The target was an ASCH domain-containing protein from Actinomycetes: MASLRPPAWGFGATPEQADDLLALVLSGTKTATSGALWDYEAEGEELPTPGGLDIVTDGRGVPHALLVTTHVDIVPFDEVSAEHAYLEGEGDRSLATWRDVHERFFTEHAVHHRGFSRDMPVVLQRFAVLYSETSAGLGSE

The starting binder was an antibody Fv: VH: EVQLQQSGAELVRAGSSVKMSCKASGYTFTSYVMNWVKQRPGQGLEWIGYINIEQDIIKYNEKFKGKTTLTVDKSSSTAYMQLRSLTSEDSAVYFCARRGGIQGYLPLDYWGQGTTLTVSS VL: DISMTQGTSSLSARLGDRVTISCRASQDVGKAVNWYQQKPDGTVSLLIYYANNLHSGVPSRFSGSGSGTDYSLTISTLEQEDIATYFCQQFFSFPLTFGGGTKLEIK

The two are predicted to dock like this:
Amino acid sequence: MASLRPPAWGFGATPEQADDLLALVLSGTKTATSGALWDYEAEGEELPTPGGLDIVTDGRGVPHALLVTTHVDIVPFDEVSAEHAYLEGEGDRSLATWRDVHERFFTEHAVHHRGFSRDMPVVLQRFAVLYSETSAGLGSE
Amino acid sequence: EVQLQQSGAELVRAGSSVKMSCKASGYTFTSYVMNWVKQRPGQGLEWIGYINIEQDIIKYNEKFKGKTTLTVDKSSSTAYMQLRSLTSEDSAVYFCARRGGIQGYLPLDYWGQGTTLTVSS
Amino acid sequence: DISMTQGTSSLSARLGDRVTISCRASQDVGKAVNWYQQKPDGTVSLLIYYANNLHSGVPSRFSGSGSGTDYSLTISTLEQEDIATYFCQQFFSFPLTFGGGTKLEIK
Repeated sequence: MASLRPPAWGFGATPEQADDLLALVLSGTKTATSGALWDYEAEGEELPTPGGLDIVTDGRGVPHALLVTTHVDIVPFDEVSAEHAYLEGEGDRSLATWRDVHERFFTEHAVHHRGFSRDMPVVLQRFAVLYSETSAGLGSE
Repeated sequence: EVQLQQSGAELVRAGSSVKMSCKASGYTFTSYVMNWVKQRPGQGLEWIGYINIEQDIIKYNEKFKGKTTLTVDKSSSTAYMQLRSLTSEDSAVYFCARRGGIQGYLPLDYWGQGTTLTVSS
Repeated sequence: DISMTQGTSSLSARLGDRVTISCRASQDVGKAVNWYQQKPDGTVSLLIYYANNLHSGVPSRFSGSGSGTDYSLTISTLEQEDIATYFCQQFFSFPLTFGGGTKLEIK
């Protein structure tokens, strides 16, 4: 039986990143995310699956959105597409920016011990927002 | 439906080169990655490399980098593998195999029937 | 390179038996393992991807399991058409590597 309550988590590795990336989701700019397969393995986390639900929080752990996963893919880092980079919604939304940001992120915040590699398998996840509470006026700065 | 039709068996002399083909049908050729795999008689499978046709990326197993050249002809939906400086160690069945789905989990979901290469001394 | 070891190169079983084929990776591969079937005529087909997901059109008697370094393919009720050689393959790290294969025969 699946969990009665979806897991809750924030994007990124810091409270500031969680706030920034959540704002992109709530605006509709961000409809995809990525993680290192090696981090999923090191943390003992299950991969996302289509139809899976997640509650996304801000950097303070306050829930703001319910997401449903629509697509999951695993590709080498250097084969992440410009389309995926655009859907992640970061910076100018270009592949070049995505690569710079994610090489730094996967290098600096890895919980695995294999280092960064352009061949590393990256888990690509697309999602839709089913519900959000930002309009409820929960009062954040 | 999805089909990968490989060129016929080859008998070639050591030291020469051979180029074999893999014609795809039943799907959008440029949207999928094409892999090549070697199978020696009585032995397992060895990954040779792939070509990501959409992104123009070619990746080789280091064991095959000096031996093989992977190319495609988009207009005929055909992938090619050239092997050079042939030796008896190159005698094998060679498969083309498609990487599954757009943005799939890296499985090889459809395989060609194989091309048998025999290298004579 | 990550090596994949199928410790049994040949396995005999009777029709209707439960059959388990093992595959061990030289290091933890995070369930990034696929399984393929090669029929006697040489035809190769995908069976299982990412350790335990059944590829479309594959009979439900096939299943995959495992984590870390140890993986297995199970046929719950062996049928005549299951005579084949079975290969595991990892995609955790390049180069992609295959196990040596397990040839399954009916006794």

The site ran from an acidic helical patch at D78 and E79, across a largely hydrophobic strand from V72 to P76, to a helix bearing L37, W38 and E41. In the starting model, CDR-H2 faced the acidic patch, CDR-H3 lay along the strand, and the light chain reached the W38 helix. Antibody residues are marked HC or LC and numbered sequentially along each chain; unmarked residues are the target's. All structures and binding effects here were computed rather than measured.

The first mutant was HC G104Y+L106P with LC F92V+F94W. HC G104 had hydrogen-bonded through its backbone to D73 and I74, and HC L106 had rested on I74. LC F92 had contacted W38, E41 and R114, and LC F94 had covered P76 and D119. Judged against the parent sequence, meaning the best design so far, its predicted hold was far looser. No reliable pose emerged, so no single replacement could be blamed.

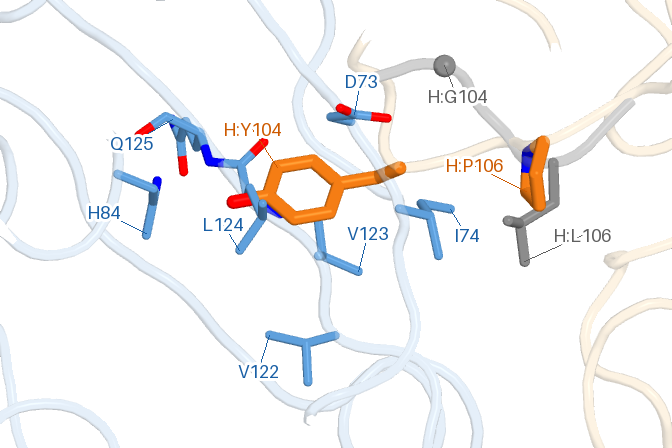
HC G104Y+L106P is overlaid on the parent pose near D73 and I74, with old side chains gray, new ones orange and target residues blue. Dashes in these pictures mark polar contacts in a single prediction; a bond that most other predictions lack is treated as absent in the text.

Next came HC V33N+I102L+G104D with LC F94I. HC V33 and HC I102 had only grazed E79 and D73, respectively, while HC G104 and LC F94 had engaged the strand. These replacements severely compromised predicted affinity. The complex could not be modelled with confidence, though an aspartate beside D73 may have been repelled.

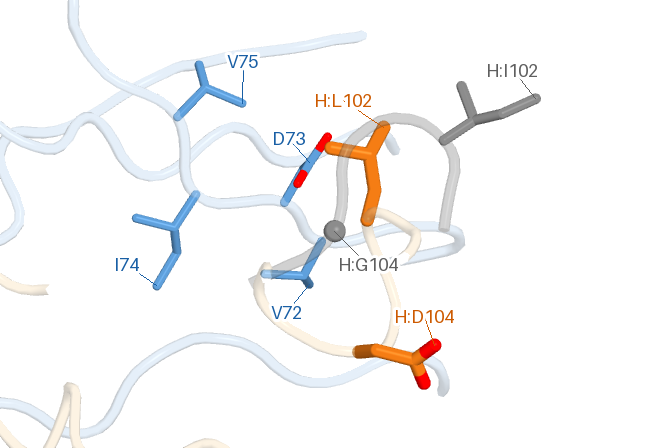
HC I102L+G104D is overlaid on the parent pose beside V72 to V75.

HC Y50I removed a tyrosine that had both lain against E79 and hydrogen-bonded to it. With this replacement alone, binding was predicted to weaken greatly. No dependable pose remained, probably because isoleucine offered the glutamate neither a hydroxyl nor a broad ring.

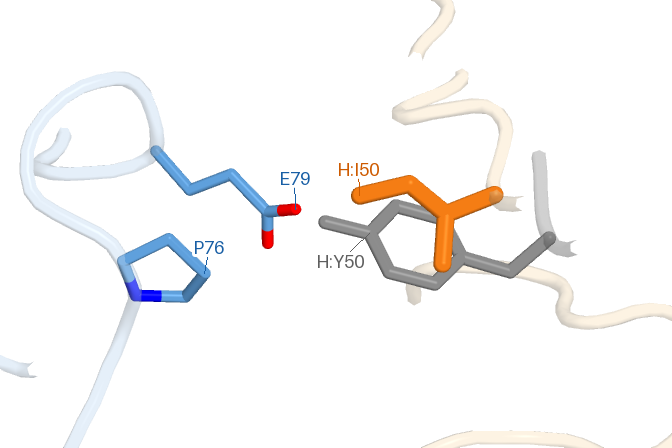
HC Y50I is shown with P76 and E79.

HC I57K with LC F91Q+F92Y changed residues that had leaned on E79, I74 and the W38 patch, respectively. The mutant's modelled hold was much looser than that of the parent sequence. Its placement was uncertain, but glutamine plausibly made a poorer partner than phenylalanine for the hydrophobic I74.

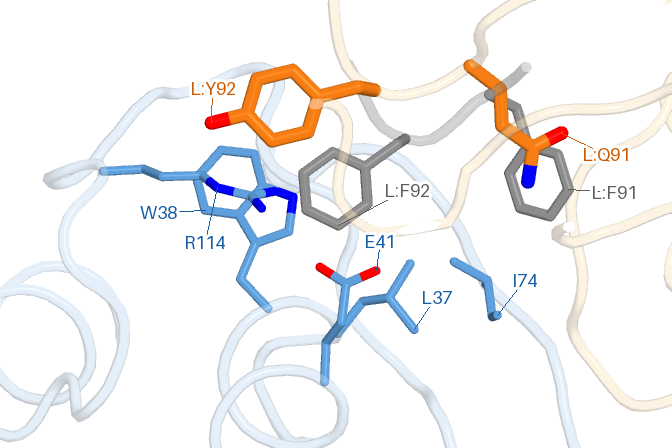
LC F91Q+F92Y is shown with L37, W38, E41, I74 and R114.

HC I57R+Q103K+Y105I altered the isoleucine against E79, a glutamine that had brushed V72 and D73, and a tyrosine seated on V72 and I74. The combination sharply reduced computed affinity. It gave no trustworthy pose; extra positive charge was apparently not enough, even against an acidic site.

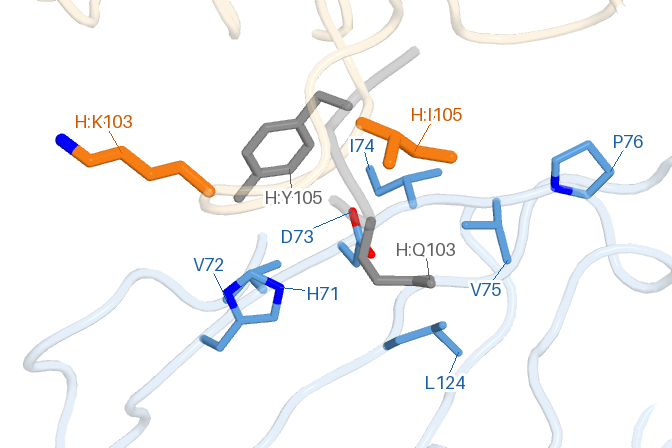
HC Q103K+Y105I is shown along H71 to P76.

HC Q103N+Y105F with LC D28E+L96Y revisited the same two strand-facing positions. LC D28 had sat against the like-charged E41, and LC L96 had made no lasting contact. With these introduced, binding was predicted to improve greatly, and the mutant became the parent sequence. HC N103 and HC F105 kept their predecessors' contacts, LC E28 stayed near E41, and LC Y96 just reached P76. Elsewhere, LC Q27 gained a hydrogen bond to R114, LC K31 a salt bridge to E46, and LC F92 contact with L37, while LC F94 left P76. Better seating of the light chain may explain the gain, but no replacement could be credited individually.

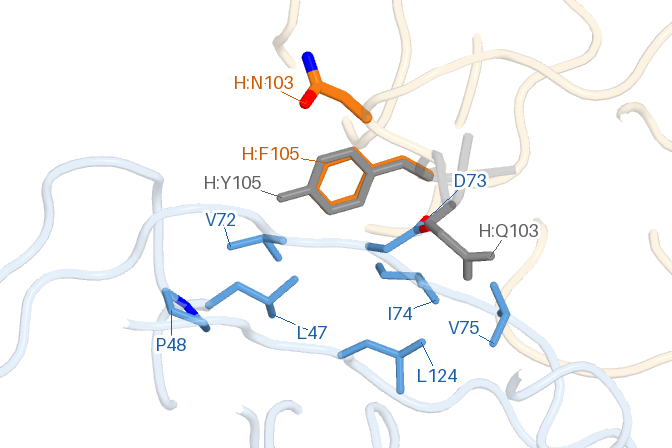
HC Q103N+Y105F is shown with L47, V72, D73 and I74.

HC I102E replaced the isoleucine that had skimmed D73. Its predicted hold was firmer than that of the parent sequence, and it was carried forward. The backbone of HC E102 hydrogen-bonded to H71, and HC L106 now also met P76. Since the new bond did not use the carboxylate, a small adjustment of the loop seemed likelier than charge pairing.

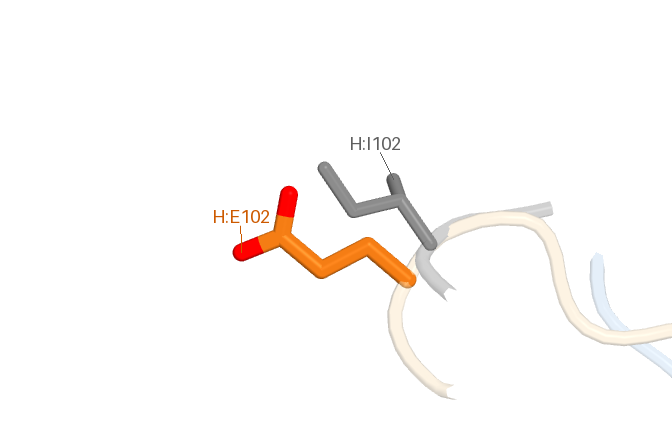
HC I102E is shown with no target residue close enough to draw.

LC E28D shortened the acidic side chain lying against E41, restoring the starting residue. This compromised predicted affinity, so the glutamate stayed. Aspartate made the same contact beside the same like charge, leaving the loss unexplained.

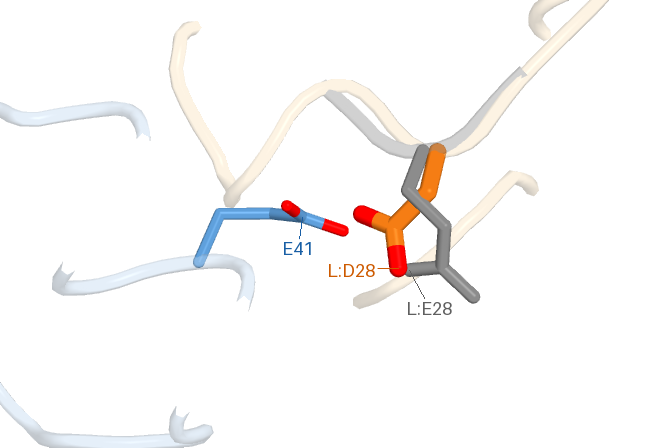
LC E28D is shown beside E41.

HC L106G removed the side chain resting on I74 and P76. Binding was predicted to weaken, and the leucine was kept. Glycine made no stable contact, and HC I57 lost D78, although LC F94 regained P76. The likely cost was lost hydrophobic cover over the strand, perhaps with a floppier loop.

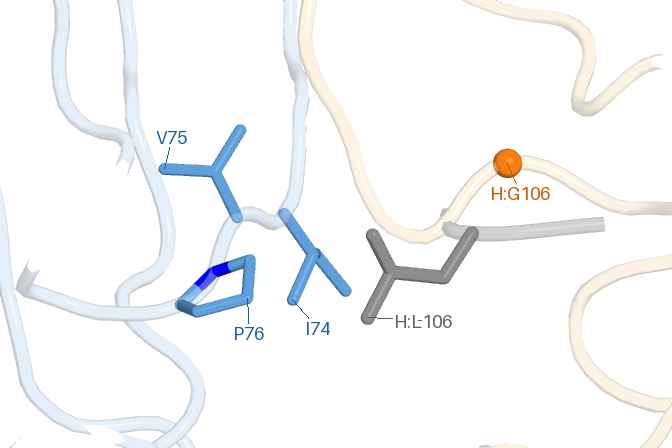
HC L106G is shown with I74, V75 and P76.

HC G104R came with LC A32W+Y50D. In this parent sequence, HC G104 had lightly touched D73, LC A32 had grazed L37, and LC Y50 had covered L47 and I74. The modelled hold was far looser. HC R104 made a backbone hydrogen bond to D73, and LC W32 met L37 and L47 and hydrogen-bonded to E41. However, the pose shifted, LC D50 found no partner, and HC I57, HC F105 and HC L106 left D78, V72 and I74, respectively. The lost packing probably outweighed the additions.

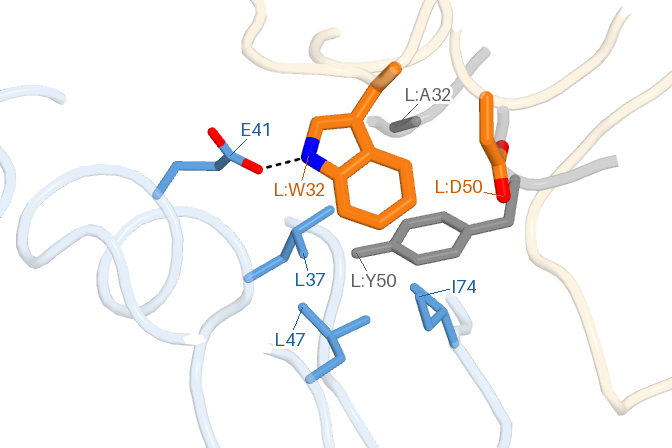
LC A32W+Y50D is shown with L37, E41, L47 and I74.

HC N52H+G104L with LC F92Y changed a hydrogen-bond partner of E79, the glycine by D73, and the ring nestled among L37, W38, E41 and R114. Together they badly compromised computed affinity. No convincing pose was found; larger side chains may have crowded any of these spots.

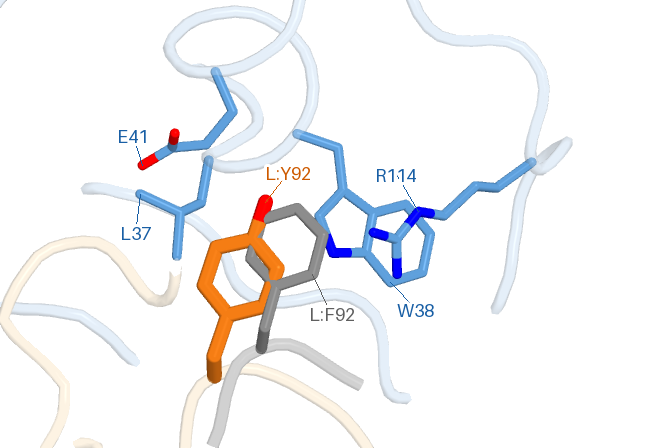
LC F92Y is shown among L37, W38, E41 and R114.

In HC Y32H+P107D with LC E28D, neither heavy-chain residue had steadily touched the target, while LC E28 had abutted E41. With all three introduced, binding was predicted to improve, and this became the parent sequence. The replaced positions gained no contacts and HC F105 lost V72, so the interface did not explain the improvement. An indirect effect on loop shape was possible.

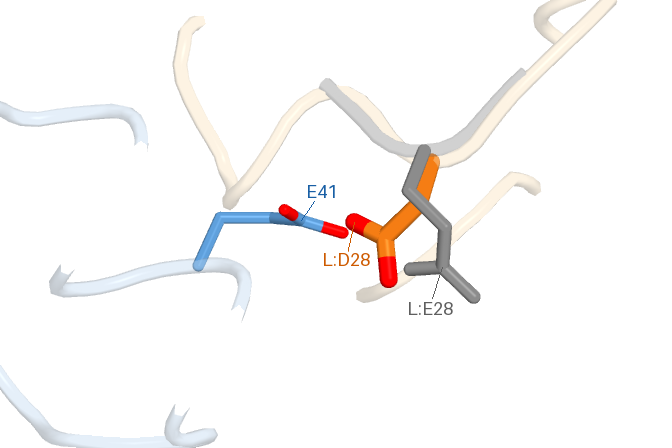
LC E28D is shown next to E41.

LC D28E then lengthened the aspartate against E41 again. The predicted hold was neither firmer nor looser, so the parent sequence stood. Glutamate remained near E41 without packing against it, and HC I57 lost D78. Its earlier advantage thus seemed to depend on background, and the preceding gain probably came from one or both heavy-chain replacements.

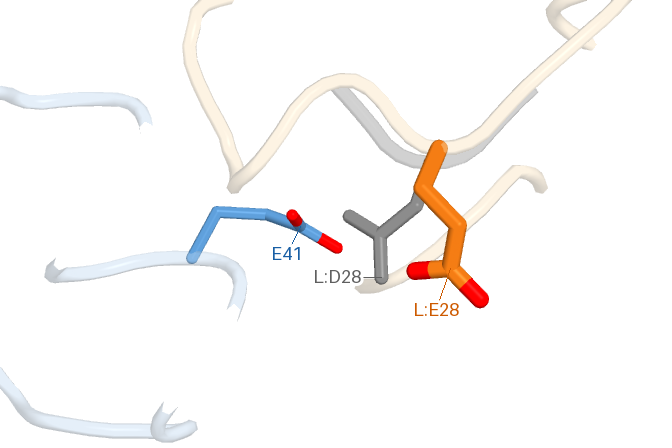
LC D28E is shown beside E41.

HC N52P+G104R with LC F91Y+Y96N replaced heavy-chain residues hydrogen-bonded to E79 and the I74 backbone, and light-chain rings resting on I74 and brushing P76. Predicted affinity fell steeply. The pose was unresolved, though proline could not have donated the asparagine's hydrogen bond.

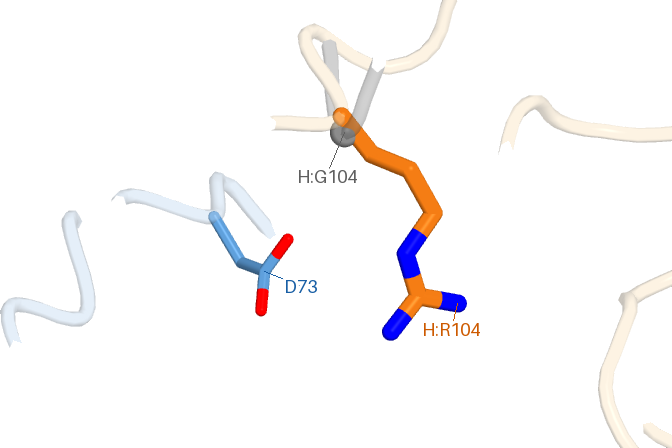
HC G104R is shown with D73.

HC Y50D+Q55L+N103Y with LC Y50K changed two neighbours of E79, an asparagine grazing V72, and the tyrosine on L47. Binding was predicted to weaken greatly. HC L55 and LC K50 kept the old contacts, while HC Y103 met H71 and bonded through its backbone to D73. Other gains included a salt bridge from HC K59 to E79, but HC I57 left E79 and LC Q27 lost R114. HC D50 put a negative charge where E79 had found a hydrogen bond, a plausible contributor to the loss.

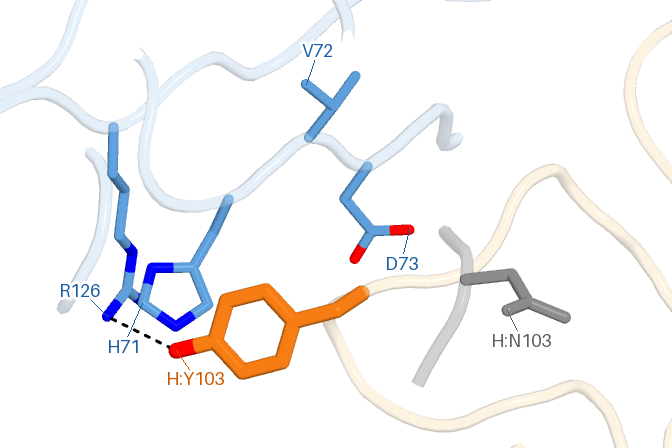
HC N103Y is shown near H71, V72, D73 and R126, with the parent overlaid on the mutant's pose.

HC Q55S+G104R with LC F92L altered the glutamine against E79, the glycine paired with the I74 backbone, and the ring on the W38 patch. Against the parent sequence, the computed hold was far looser. Without a credible pose, crowding at the strand and lost aromatic packing remained only possibilities.

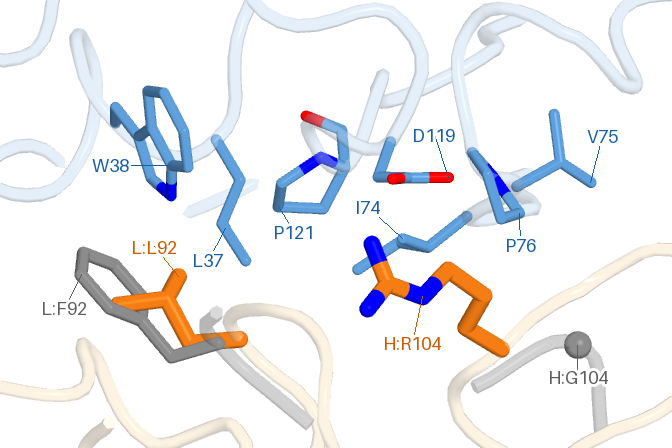
HC G104R and LC F92L are overlaid on the parent pose near L37, W38, I74 and P76.

The best design carried HC Y32H+I102E+Q103N+Y105F+P107D and LC L96Y. Its interface was confidently modelled, and it was predicted to bind far better than the start: VH: EVQLQQSGAELVRAGSSVKMSCKASGYTFTSHVMNWVKQRPGQGLEWIGYINIEQDIIKYNEKFKGKTTLTVDKSSSTAYMQLRSLTSEDSAVYFCARRGGENGFLDLDYWGQGTTLTVSS VL: DISMTQGTSSLSARLGDRVTISCRASQDVGKAVNWYQQKPDGTVSLLIYYANNLHSGVPSRFSGSGSGTDYSLTISTLEQEDIATYFCQQFFSFPYTFGGGTKLEIK

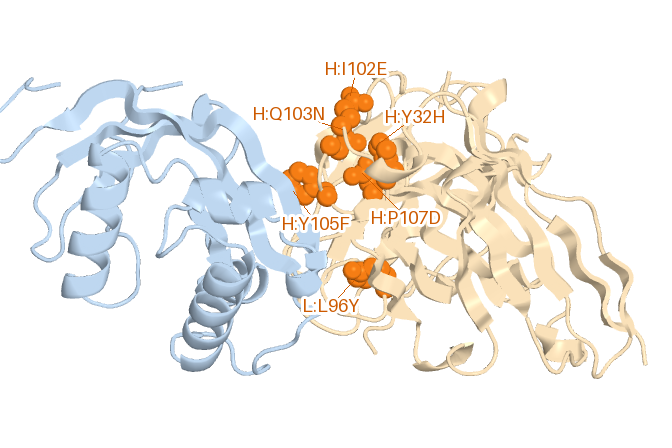
The final complex is shown with the target pale blue, the binder pale orange and side chains that differ from the start as orange spheres.

Overall, the predictions favored hydrogen-bond donors and well-placed positive charges at the acidic patch. HC Y50, HC N52 and HC R99 engaged E79, with HC Q55 and HC I57 alongside, and HC K59 paired with D78 and D119. Along the strand they favored HC G104, bonded backbone to backbone with I74, and hydrophobic side chains at HC F105, HC L106 and LC F91 to cover that isoleucine. The light chain also supplied aromatic packing, with LC F92 on the W38 patch, LC Y50 on L47 and LC F94 on D119, and polar links from LC Q27 to R114 and LC K31 to E46.

Single replacements argued most directly against losing the HC Y50 ring or the HC L106 side chain. Every mutant that changed HC G104, HC N52, LC F91 or LC F92 was also predicted to bind far worse, although always with other replacements present. The predictions favored keeping that core intact and making conservative or peripheral changes around it.